Our target today was CutA, the divalent-cation tolerance protein, from a gammaproteobacterium. The binder was a nanobody, a single antibody domain that reaches its target mainly through three loops, CDR1, CDR2 and CDR3. Every structure I describe was modelled, and every call on whether a mutation helped, hurt or left binding alone came from computation too, not from the bench.

The target sequence: MSSADDIQIVFCTVPDPDSGQRIASHLVEYRLAACVNLIPEIKSVYRWKGEICTDSESLLMIKSRVADYKDLESTLCRLHPYELPEIIAVPLTNGLSAYLDWVRSIKNEAP

The starting nanobody: DVQLVESGGGLVNPGGSLRLSCAASGRSISDDVVGWFRQAPGKEREFVVAIIGDKIKFDAVSLEGRFTISRDNAKNTVYLQINSLRPEDTAVYYCASPERDVRLPVNYPENYDYWGQGTLVTVSS

A model of the two together, with the target as the first chain:
Amino acid sequence: MSSADDIQIVFCTVPDPDSGQRIASHLVEYRLAACVNLIPEIKSVYRWKGEICTDSESLLMIKSRVADYKDLESTLCRLHPYELPEIIAVPLTNGLSAYLDWVRSIKNEAP
Amino acid sequence: DVQLVESGGGLVNPGGSLRLSCAASGRSISDDVVGWFRQAPGKEREFVVAIIGDKIKFDAVSLEGRFTISRDNAKNTVYLQINSLRPEDTAVYYCASPERDVRLPVNYPENYDYWGQGTLVTVSS
């Protein structure tokens, strides 16, 4: 009832808003995500192949069911333009009940 | 430097198949990024698929079902198999590879330094 641990937020960094929009639309279309927020103009600082890099990127905040994680991850890896995309998940602890029910219902909608 | 030569284009009927080749010379491309792009008349080049080692990156999941990419390192060649051809697949197909292996999006043509001459695929309407 109050448990939301069957729902997750997946964070995935993308190189630009256009790549983000294409991936986000695909995830929603294929019912791998209920909603994707695109957060533009983040700064990413990281080490890559021996160098410290700083990039302007965009961040996807993906709301989906935990049960769909493997298919979501596989799809992200195939569509993501980076060799090693950032894909990490956190479970929800709570949320507005009607909203969580909506997230759970995405796979049950008519085609 | 590397030279890339595409081959395998031609005229096909809708529903047909073609296998395009991207043969490399001048250096081994066994560990390189190799990308396939296409350019329909009056349009800009668009990304189709890239191979990075054992990983494959598609523009869209729907292309994964019709497009298959593989690498034959002994022949220094990358192949693009195109199935269930449609008139909208008509384009000049290019393979490309970057000079250096850096973290850059594989779907941007400007990140590629070496390009083949292209091979024309025509699907009758």

I number both chains sequentially from the first residue shown. The site on the target mixed several surfaces. Its strands offered two aromatic residues, Y46 and W48, with the acid D55 nearby. Its helices brought the bases R22 and R78, along with H26 and L79. Its loops added P15 and the acid D16, the base K49, and a stretch running through P81, Y82 and the acid E83. So a binder here met greasy patches, positive charges and negative charges, all close together.

In the starting model, CDR2 and CDR3 did most of the work. From CDR2, K57 hydrogen-bonded to the target's backbone and D59 paired with R22. From CDR3, R103 reached the aromatic strands and their acids, while P105, V106 and N107 lay against the proline-rich loop. That was our first working design.

## D101N

Scored D101N. Verdict: a predicted loss, plain in size. The working design stayed as it was.

D101 sits in CDR3, and in the working design its negative charge formed a salt bridge with the target's K49. It also lay near the target's E83, another negative charge, so one could argue for removing it. Asparagine is nearly the same size but carries no charge. The model gave no trustworthy placement for this variant, so we can't list its new contacts. The likely reason for the loss is that neutral asparagine could not replace the charge pairing with K49.

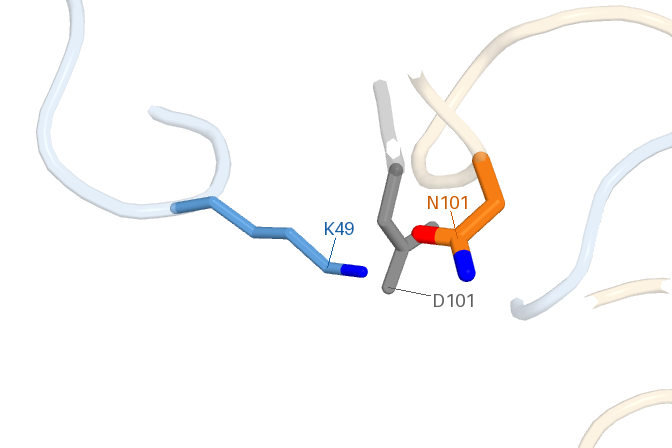
Close-up of D101N laid onto the earlier design's pose, with the old side chain in gray, the new one in orange and the target's K49 in blue. Here and below, any dashes link polar atoms that lie close in one sampled model; the text follows the consensus of the predictions, so the two can differ.

## D59E + P105F

Bottom line on D59E plus P105F: poorer predicted binding, by a plain margin. Neither mutation was carried forward.

D59, in CDR2, held a salt bridge with the target's R22. Glutamate keeps that negative charge on a longer side chain. P105, in CDR3, packed against the target's P15 and Y82, and phenylalanine put a much bulkier aromatic ring in its place. The modelled pose was too uncertain to show what became of either contact. The larger ring may have fitted poorly where proline had been, but with two changes made together, this variant alone could not assign the blame.

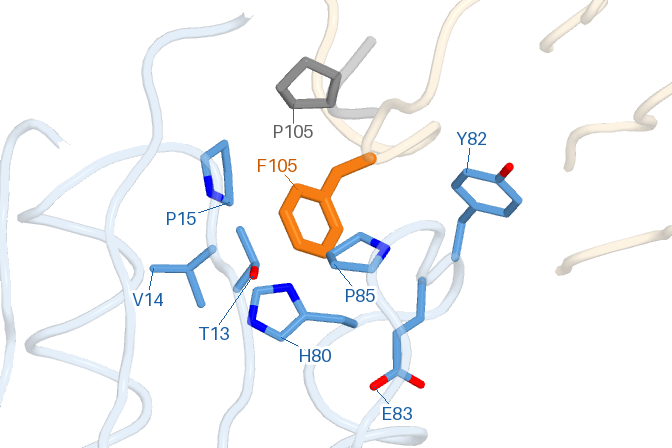
Close-up of P105F, with the target's P15, H80, Y82 and E83 among the residues drawn.

## R103S

The complex formed by CutA and the binder bearing R103S was predicted to be looser than with the working design, again by a plain margin. R103 stayed.

This CDR3 arginine had a lot to do. It hydrogen-bonded to the target's Y46, packed on Y46, W48 and Y82, and made salt bridges with the acids D55 and E57. Serine is short and uncharged. We had no reliable pose for the variant, but the inference is simple: serine can offer neither the positive charge nor the reach that those contacts used.

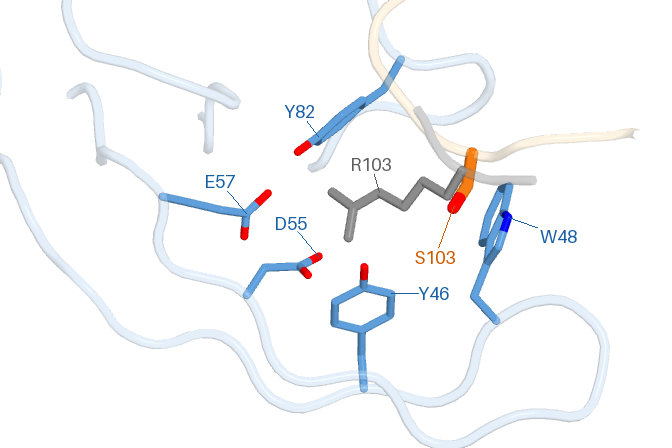
Close-up of R103S laid onto the earlier design's pose, with the target's Y46, W48, D55, E57 and Y82 drawn.

## D31N + Y108P

Introduced together into this binder, D31N and Y108P were a predicted setback for binding, plain rather than large. The working design did not change.

D31 lies in CDR1 and had no steady contact with the target, so swapping its acid for a neutral amide had no obvious cost at the interface. Y108, toward the far end of CDR3, hydrogen-bonded to the target's D16. Proline has no hydroxyl group and could not replace that side-chain interaction. This makes Y108P the natural suspect, though the variant had no dependable pose and the pair did not separate the two effects.

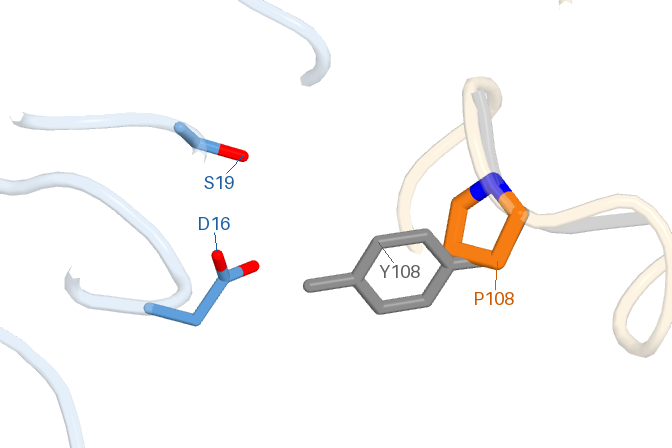
Close-up of Y108P laid onto the earlier design's pose, with the target's D16 and S19 drawn.

## P105T

P105T was evaluated for its effect on binding to the target, and the computed call was unfavorable, by a plain margin. Proline remained at 105.

Here the position was tested alone. P105 had packed against the target's P15 and Y82, a nonpolar surface beside an aromatic one. Threonine is of modest size but brings a polar hydroxyl. The model was not sure enough of the variant's pose to show which contacts survived. A plausible reading is that the more polar side chain suited this greasy pocket less well.

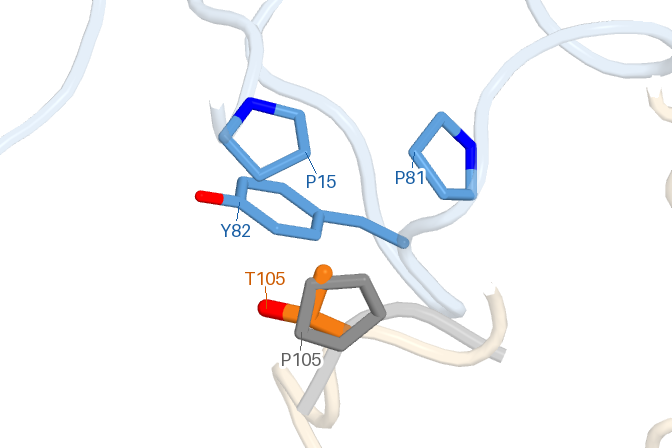
Close-up of P105T, with the target's P15, P81 and Y82 drawn.

## D31N

Scored D31N, this time by itself. Verdict: a predicted gain, plain in size. It was carried forward, and N31 became part of the working design.

The contacts do not explain this one. Position 31 in CDR1 had no steady contact with the target as aspartate, and it had none as asparagine. The mutation removed a negative charge, but nothing in the model tells us how that helped.

It does shed light on the earlier pair. D31N alone was favorable, so the loss seen when it was joined with Y108P more likely came from the proline, or from the combination.

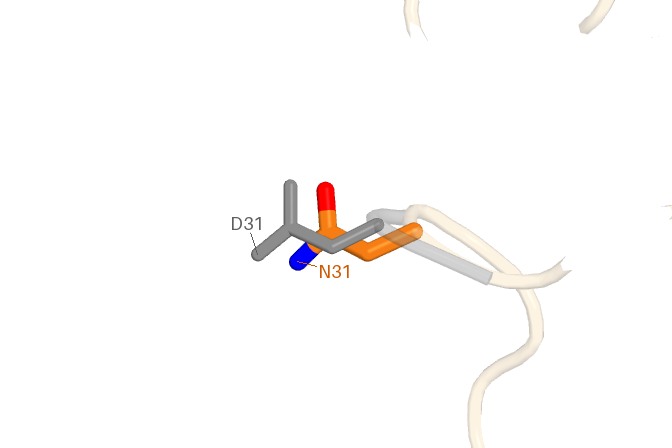
Close-up of D31N in CDR1, where no target residue is close enough to be drawn.

## P98G + V102I

Bottom line on P98G plus V102I: improved predicted binding, and by a large margin. Both mutations went into the working design.

P98 and V102 both belong to CDR3, and neither had a steady contact with the target beforehand. Afterward G98 still had none, but I102 packed on the target's W48, E83 and L84. R100, which had not been changed, now packed on E83 and formed a salt bridge with it. Glycine is far more flexible than proline, so the loop may have settled differently and brought these neighbors into play. That is an inference, and the two mutations still had to be told apart.

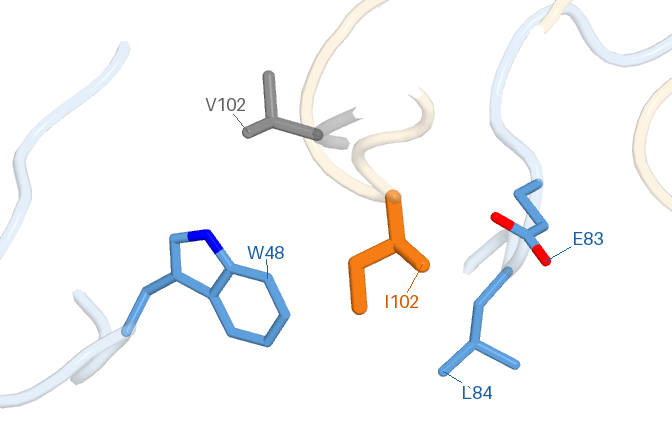
Close-up of V102I with the old binder laid onto the new pose, and the target's W48, E83 and L84 drawn.

## L104R

The complex formed by CutA and the binder bearing L104R was predicted to be no different in strength from the one with the working design. L104 was kept.

This CDR3 leucine made only marginal contact with the target's P81 and Y82. Arginine, longer and positively charged, made the same marginal contact. A large change in chemistry therefore had little predicted effect, probably because the side chain at 104 had so little to do with the target in either form.

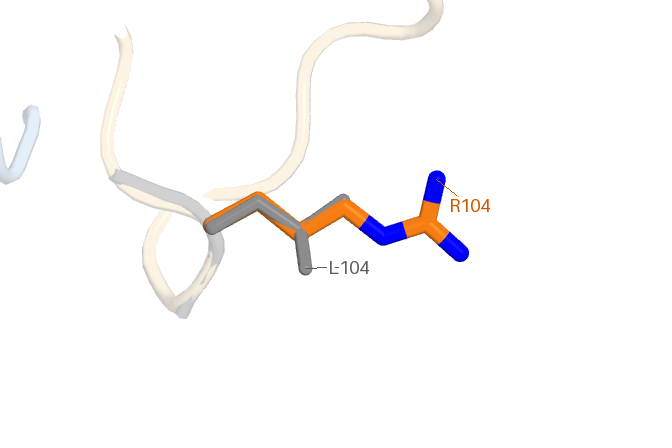
Close-up of L104R in CDR3, where no target residue is close enough to be drawn.

## R100Y

Introduced into this binder, R100Y was a predicted setback for binding, plain in size. The arginine stayed.

R100 had been packing on the target's E83 and pairing with its negative charge. Tyrosine still packed there and gained a hydrogen bond to E83, but an uncharged ring cannot form the salt bridge. Some neighbors shifted as well. K57 now packed on E83, while D101 lost its salt bridge with K49 and R103 lost its hydrogen bond to Y46. The likely lesson is that a hydrogen bond did not make up for the lost charge pairing, with the changes nearby perhaps adding to the cost.

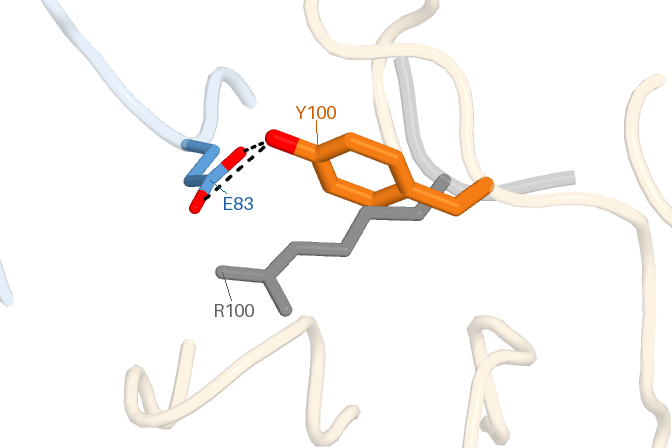
Close-up of R100Y, with the target's E83 drawn.

## R103L

R103L was evaluated for its effect on binding to the target, and the computed call was unfavorable, this time by a large margin. R103 held its place.

In the current working design, R103 hydrogen-bonded to the target's Y46 and packed on Y46 and W48. Leucine is greasy and might seem at home beside two aromatic rings. Yet it has no charge and no polar group to hydrogen-bond with Y46, which probably mattered more. The model did not produce a confident pose, so whether leucine kept any of the packing is unknown.

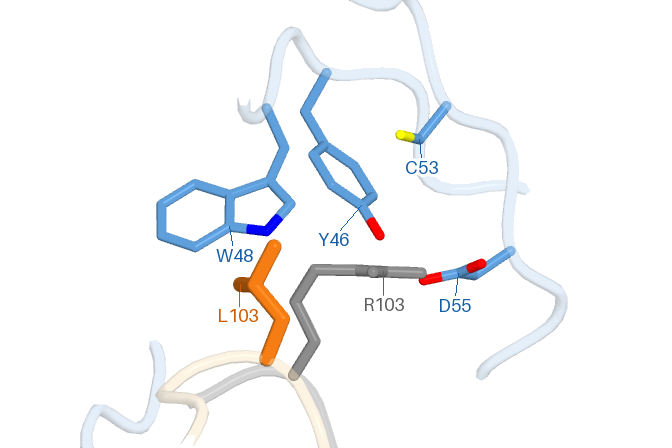
Close-up of R103L, with the target's Y46, W48, C53 and D55 drawn.

## D59E

Scored D59E on its own. Verdict: predicted neutral. Since it brought no clear advantage, D59 stayed in the working design.

Aspartate at this CDR2 position paired with the target's R22. Glutamate kept that salt bridge, packed on R22 as well, and its backbone hydrogen-bonded to the same residue. The extra contacts bought no predicted gain. What the two side chains share is a negative charge, and that was apparently enough to preserve binding.

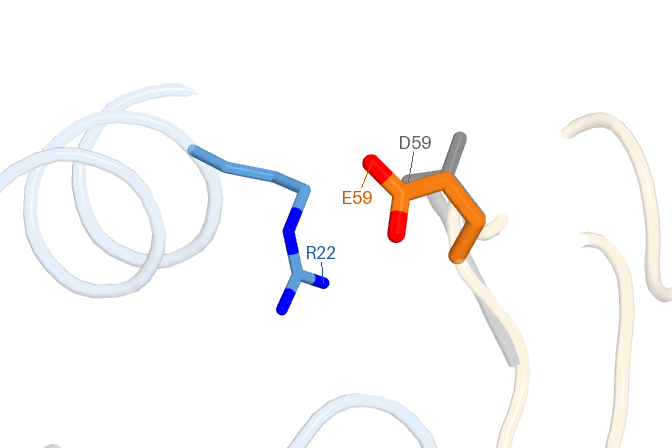
Close-up of D59E, with the target's R22 drawn.

## D59I + R103Y

Bottom line on D59I plus R103Y: poorer predicted binding, by a large margin. Neither was carried forward.

I59 swapped the salt bridge with the target's R22 for packing on R22 and P81. Y103 still packed on Y46 and W48 but lost the hydrogen bond to Y46. Elsewhere, N107 no longer packed on P81, nor Y108 on D16. Each mutation removed a charged side chain from the interface, and packing did not seem to compensate. How much each one contributed can't be read from the pair.

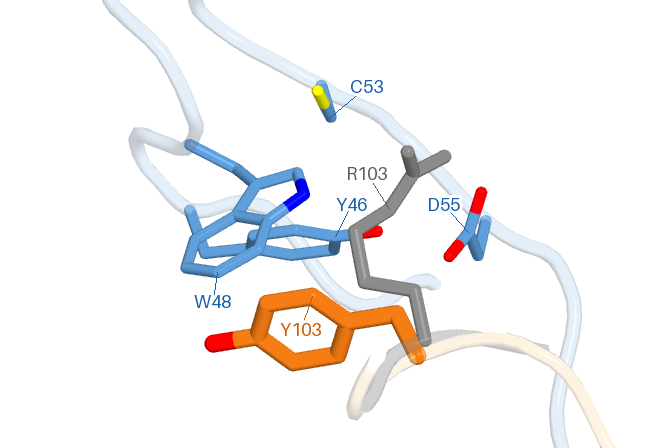
Close-up of R103Y, with the target's Y46, W48, C53 and D55 drawn.

## I56D + P105E

The complex formed by CutA and the binder bearing I56D and P105E was predicted to be much looser than with the working design, which stayed unchanged.

I56, in CDR2, had only grazed the target's C77 and R78, and D56 did the same. P105 packed on P15, P81 and Y82. E105 kept that packing but brought its negative charge close to the target's D16, also negative. That repulsion may be part of the story. The damage also spread: the salt bridges from D59 to R22 and from D101 to K49 disappeared, as did R103's packing on W48. The two mutations were not separated.

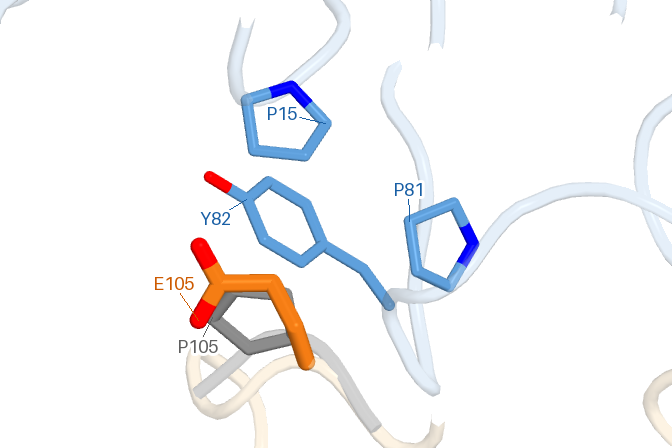
Close-up of P105E, with the target's P15, P81 and Y82 drawn.

## I102V

Introduced into this binder, I102V was a predicted neutral change for binding. Isoleucine was kept.

I102 had packed on the target's W48, E83 and L84. Valine, slightly smaller, still packed on W48 and E83 but no longer on L84. Both are nonpolar and similar in shape, which probably explains why so little changed.

This variant also helps with the earlier pair. It restored the original valine while leaving G98 in place, and predicted binding held. So most of that large gain seems to trace to P98G, not to the isoleucine.

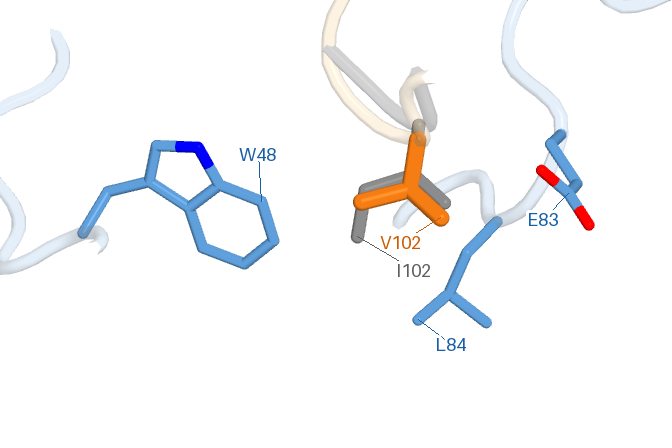
Close-up of I102V, with the target's W48, E83 and L84 drawn.

## K57L + Y108N

K57L and Y108N were evaluated together for their effect on binding to the target, and the computed call was strongly unfavorable. Both original residues stayed.

K57, in CDR2, used its side chain to hydrogen-bond to the target's backbone at C77, H80 and Y82. Leucine cannot make such bonds, and it only brushed against that surface. Y108 had hydrogen-bonded to D16 and packed on it, whereas N108 had no steady contact. A new hydrogen bond from the binder's K55 to the backbone of E83 did not rescue the design. Both losses are plausible causes, and this variant can't rank them.

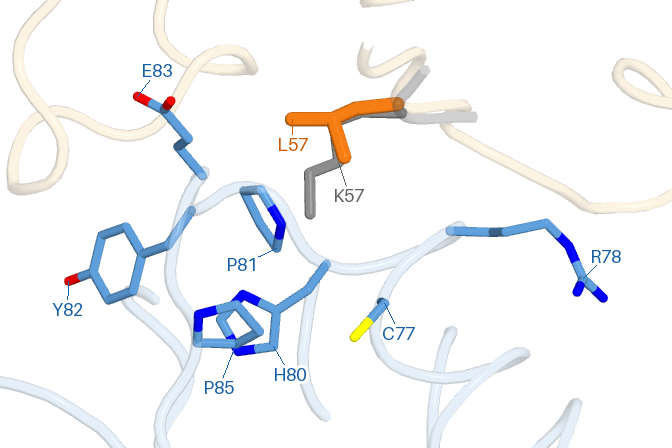
Close-up of K57L, with the target's C77, H80, Y82 and E83 among the residues drawn.

## K57N + D59E

Scored K57N plus D59E. Verdict: a large predicted loss, and the working design was retained.

N57 gave up the three backbone hydrogen bonds of K57 and only skimmed C77 and R78. E59 left R22 and paired with the target's R78 instead, also forming a backbone-to-backbone hydrogen bond there. F58 lost its own backbone bond to R78 and packed on P81, Y82 and E83. Because D59E alone had been neutral, the loss points toward K57N or its combination with glutamate. Asparagine is polar, but it is shorter than lysine and uncharged, and that may be why it fell short.

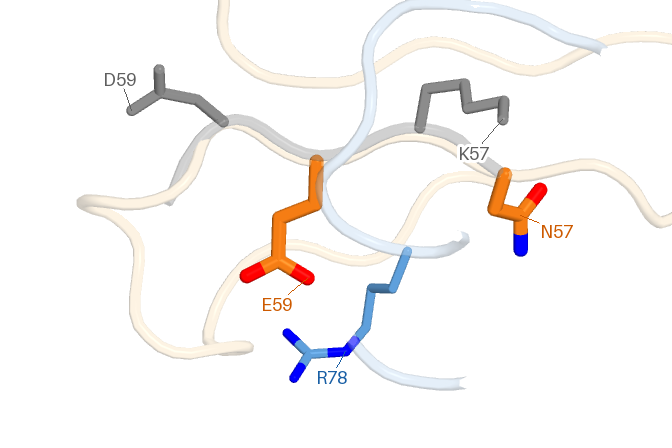
Close-up of K57N and D59E with the old binder laid onto the new pose, and the target's R78 drawn.

## E99D + R103N

Bottom line on E99D plus R103N: much poorer predicted binding. Neither mutation was adopted.

E99, in CDR3, had no steady contact with the target, and aspartate keeps its negative charge. R103 was still hydrogen-bonding to Y46 and packing on Y46 and W48. Asparagine is polar but shorter and neutral. No reliable pose emerged, so the new contacts are unknown. Losing the arginine is the likelier cause, given what the single changes at 103 had shown, but E99D was never tested alone.

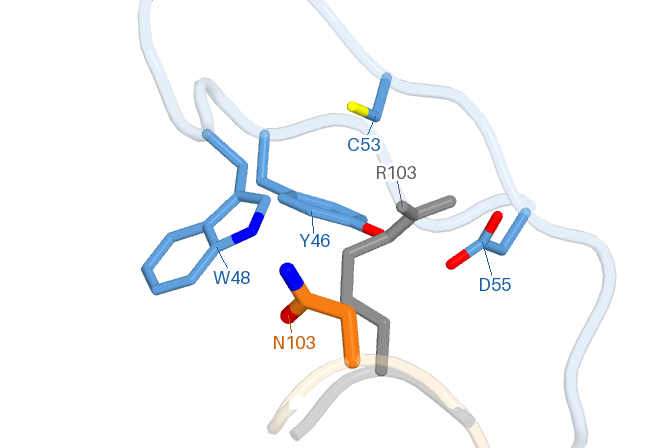
Close-up of R103N, with the target's Y46, W48, C53 and D55 drawn.

## D59K

The complex formed by CutA and the binder bearing D59K was predicted to be much looser than with the working design. D59 remained.

This mutation reversed the charge. D59 had paired with the target's R22, which is positive, and lysine is positive too. The model could not place the variant with confidence, but repulsion where there had been attraction is a reasonable explanation for so large a loss.

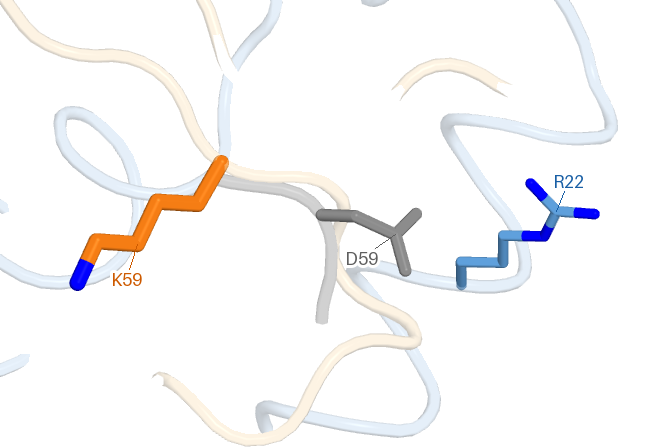
Close-up of D59K, with the target's R22 drawn.

## The final design

The best design overall was therefore the starting nanobody with D31N, P98G and V102I. Its predicted binding was far better than the start's, and the model of its interface was moderately confident.

The final nanobody: DVQLVESGGGLVNPGGSLRLSCAASGRSISNDVVGWFRQAPGKEREFVVAIIGDKIKFDAVSLEGRFTISRDNAKNTVYLQINSLRPEDTAVYYCASGERDIRLPVNYPENYDYWGQGTLVTVSS

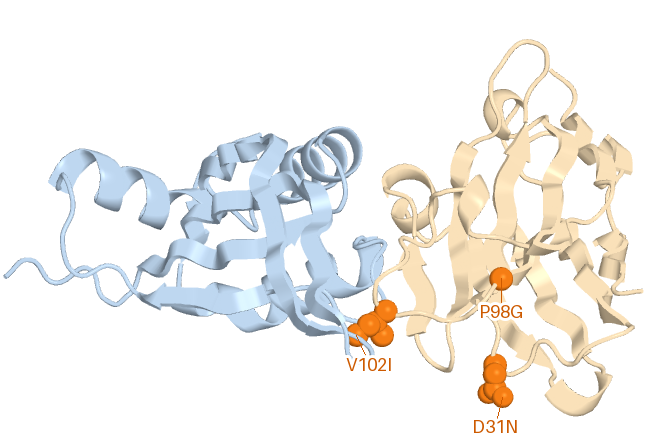
The whole final complex, with the target in pale blue, the binder in pale orange and the side chains that differ from the start shown as orange spheres.

## What this target wants from a binder

The predictions favor a binder that matches charges around the rim of this site and keeps its nonpolar contacts compact. Near the target's R22, they favor an acid at 59: aspartate and glutamate were equivalent when compared directly, while lysine was much worse. Near K49, they favor keeping aspartate at 101. Near E83, they favor a positive charge at 100, where tyrosine fell short despite its hydrogen bond.

Arginine at 103 looks central. Serine and leucine each lost when tested alone, and tyrosine and asparagine lost in pairs, so neither greasy packing nor polarity by itself appears sufficient beside Y46 and W48. Lysine at 57 also looks worth protecting for its bonds to the target's backbone, though both of its replacements were tested alongside another mutation.

At 105, compact, nonpolar proline is favored. Threonine lost by itself, and the bulky and acidic replacements lost in company. Tyrosine at 108 seems useful against D16, with the evidence for proline as a poor substitute firmer than that for asparagine. At 102, either valine or isoleucine appears to serve.

Finally, look beyond the residues that touch. Glycine at 98 and asparagine at 31 were both favored without steady contacts of their own. For glycine, a more adaptable CDR3 is a reasonable guess; for asparagine, the reason remains open. What the predictions advise against is stripping or reversing the charges that pair with the target, and expecting packing alone to repay the loss.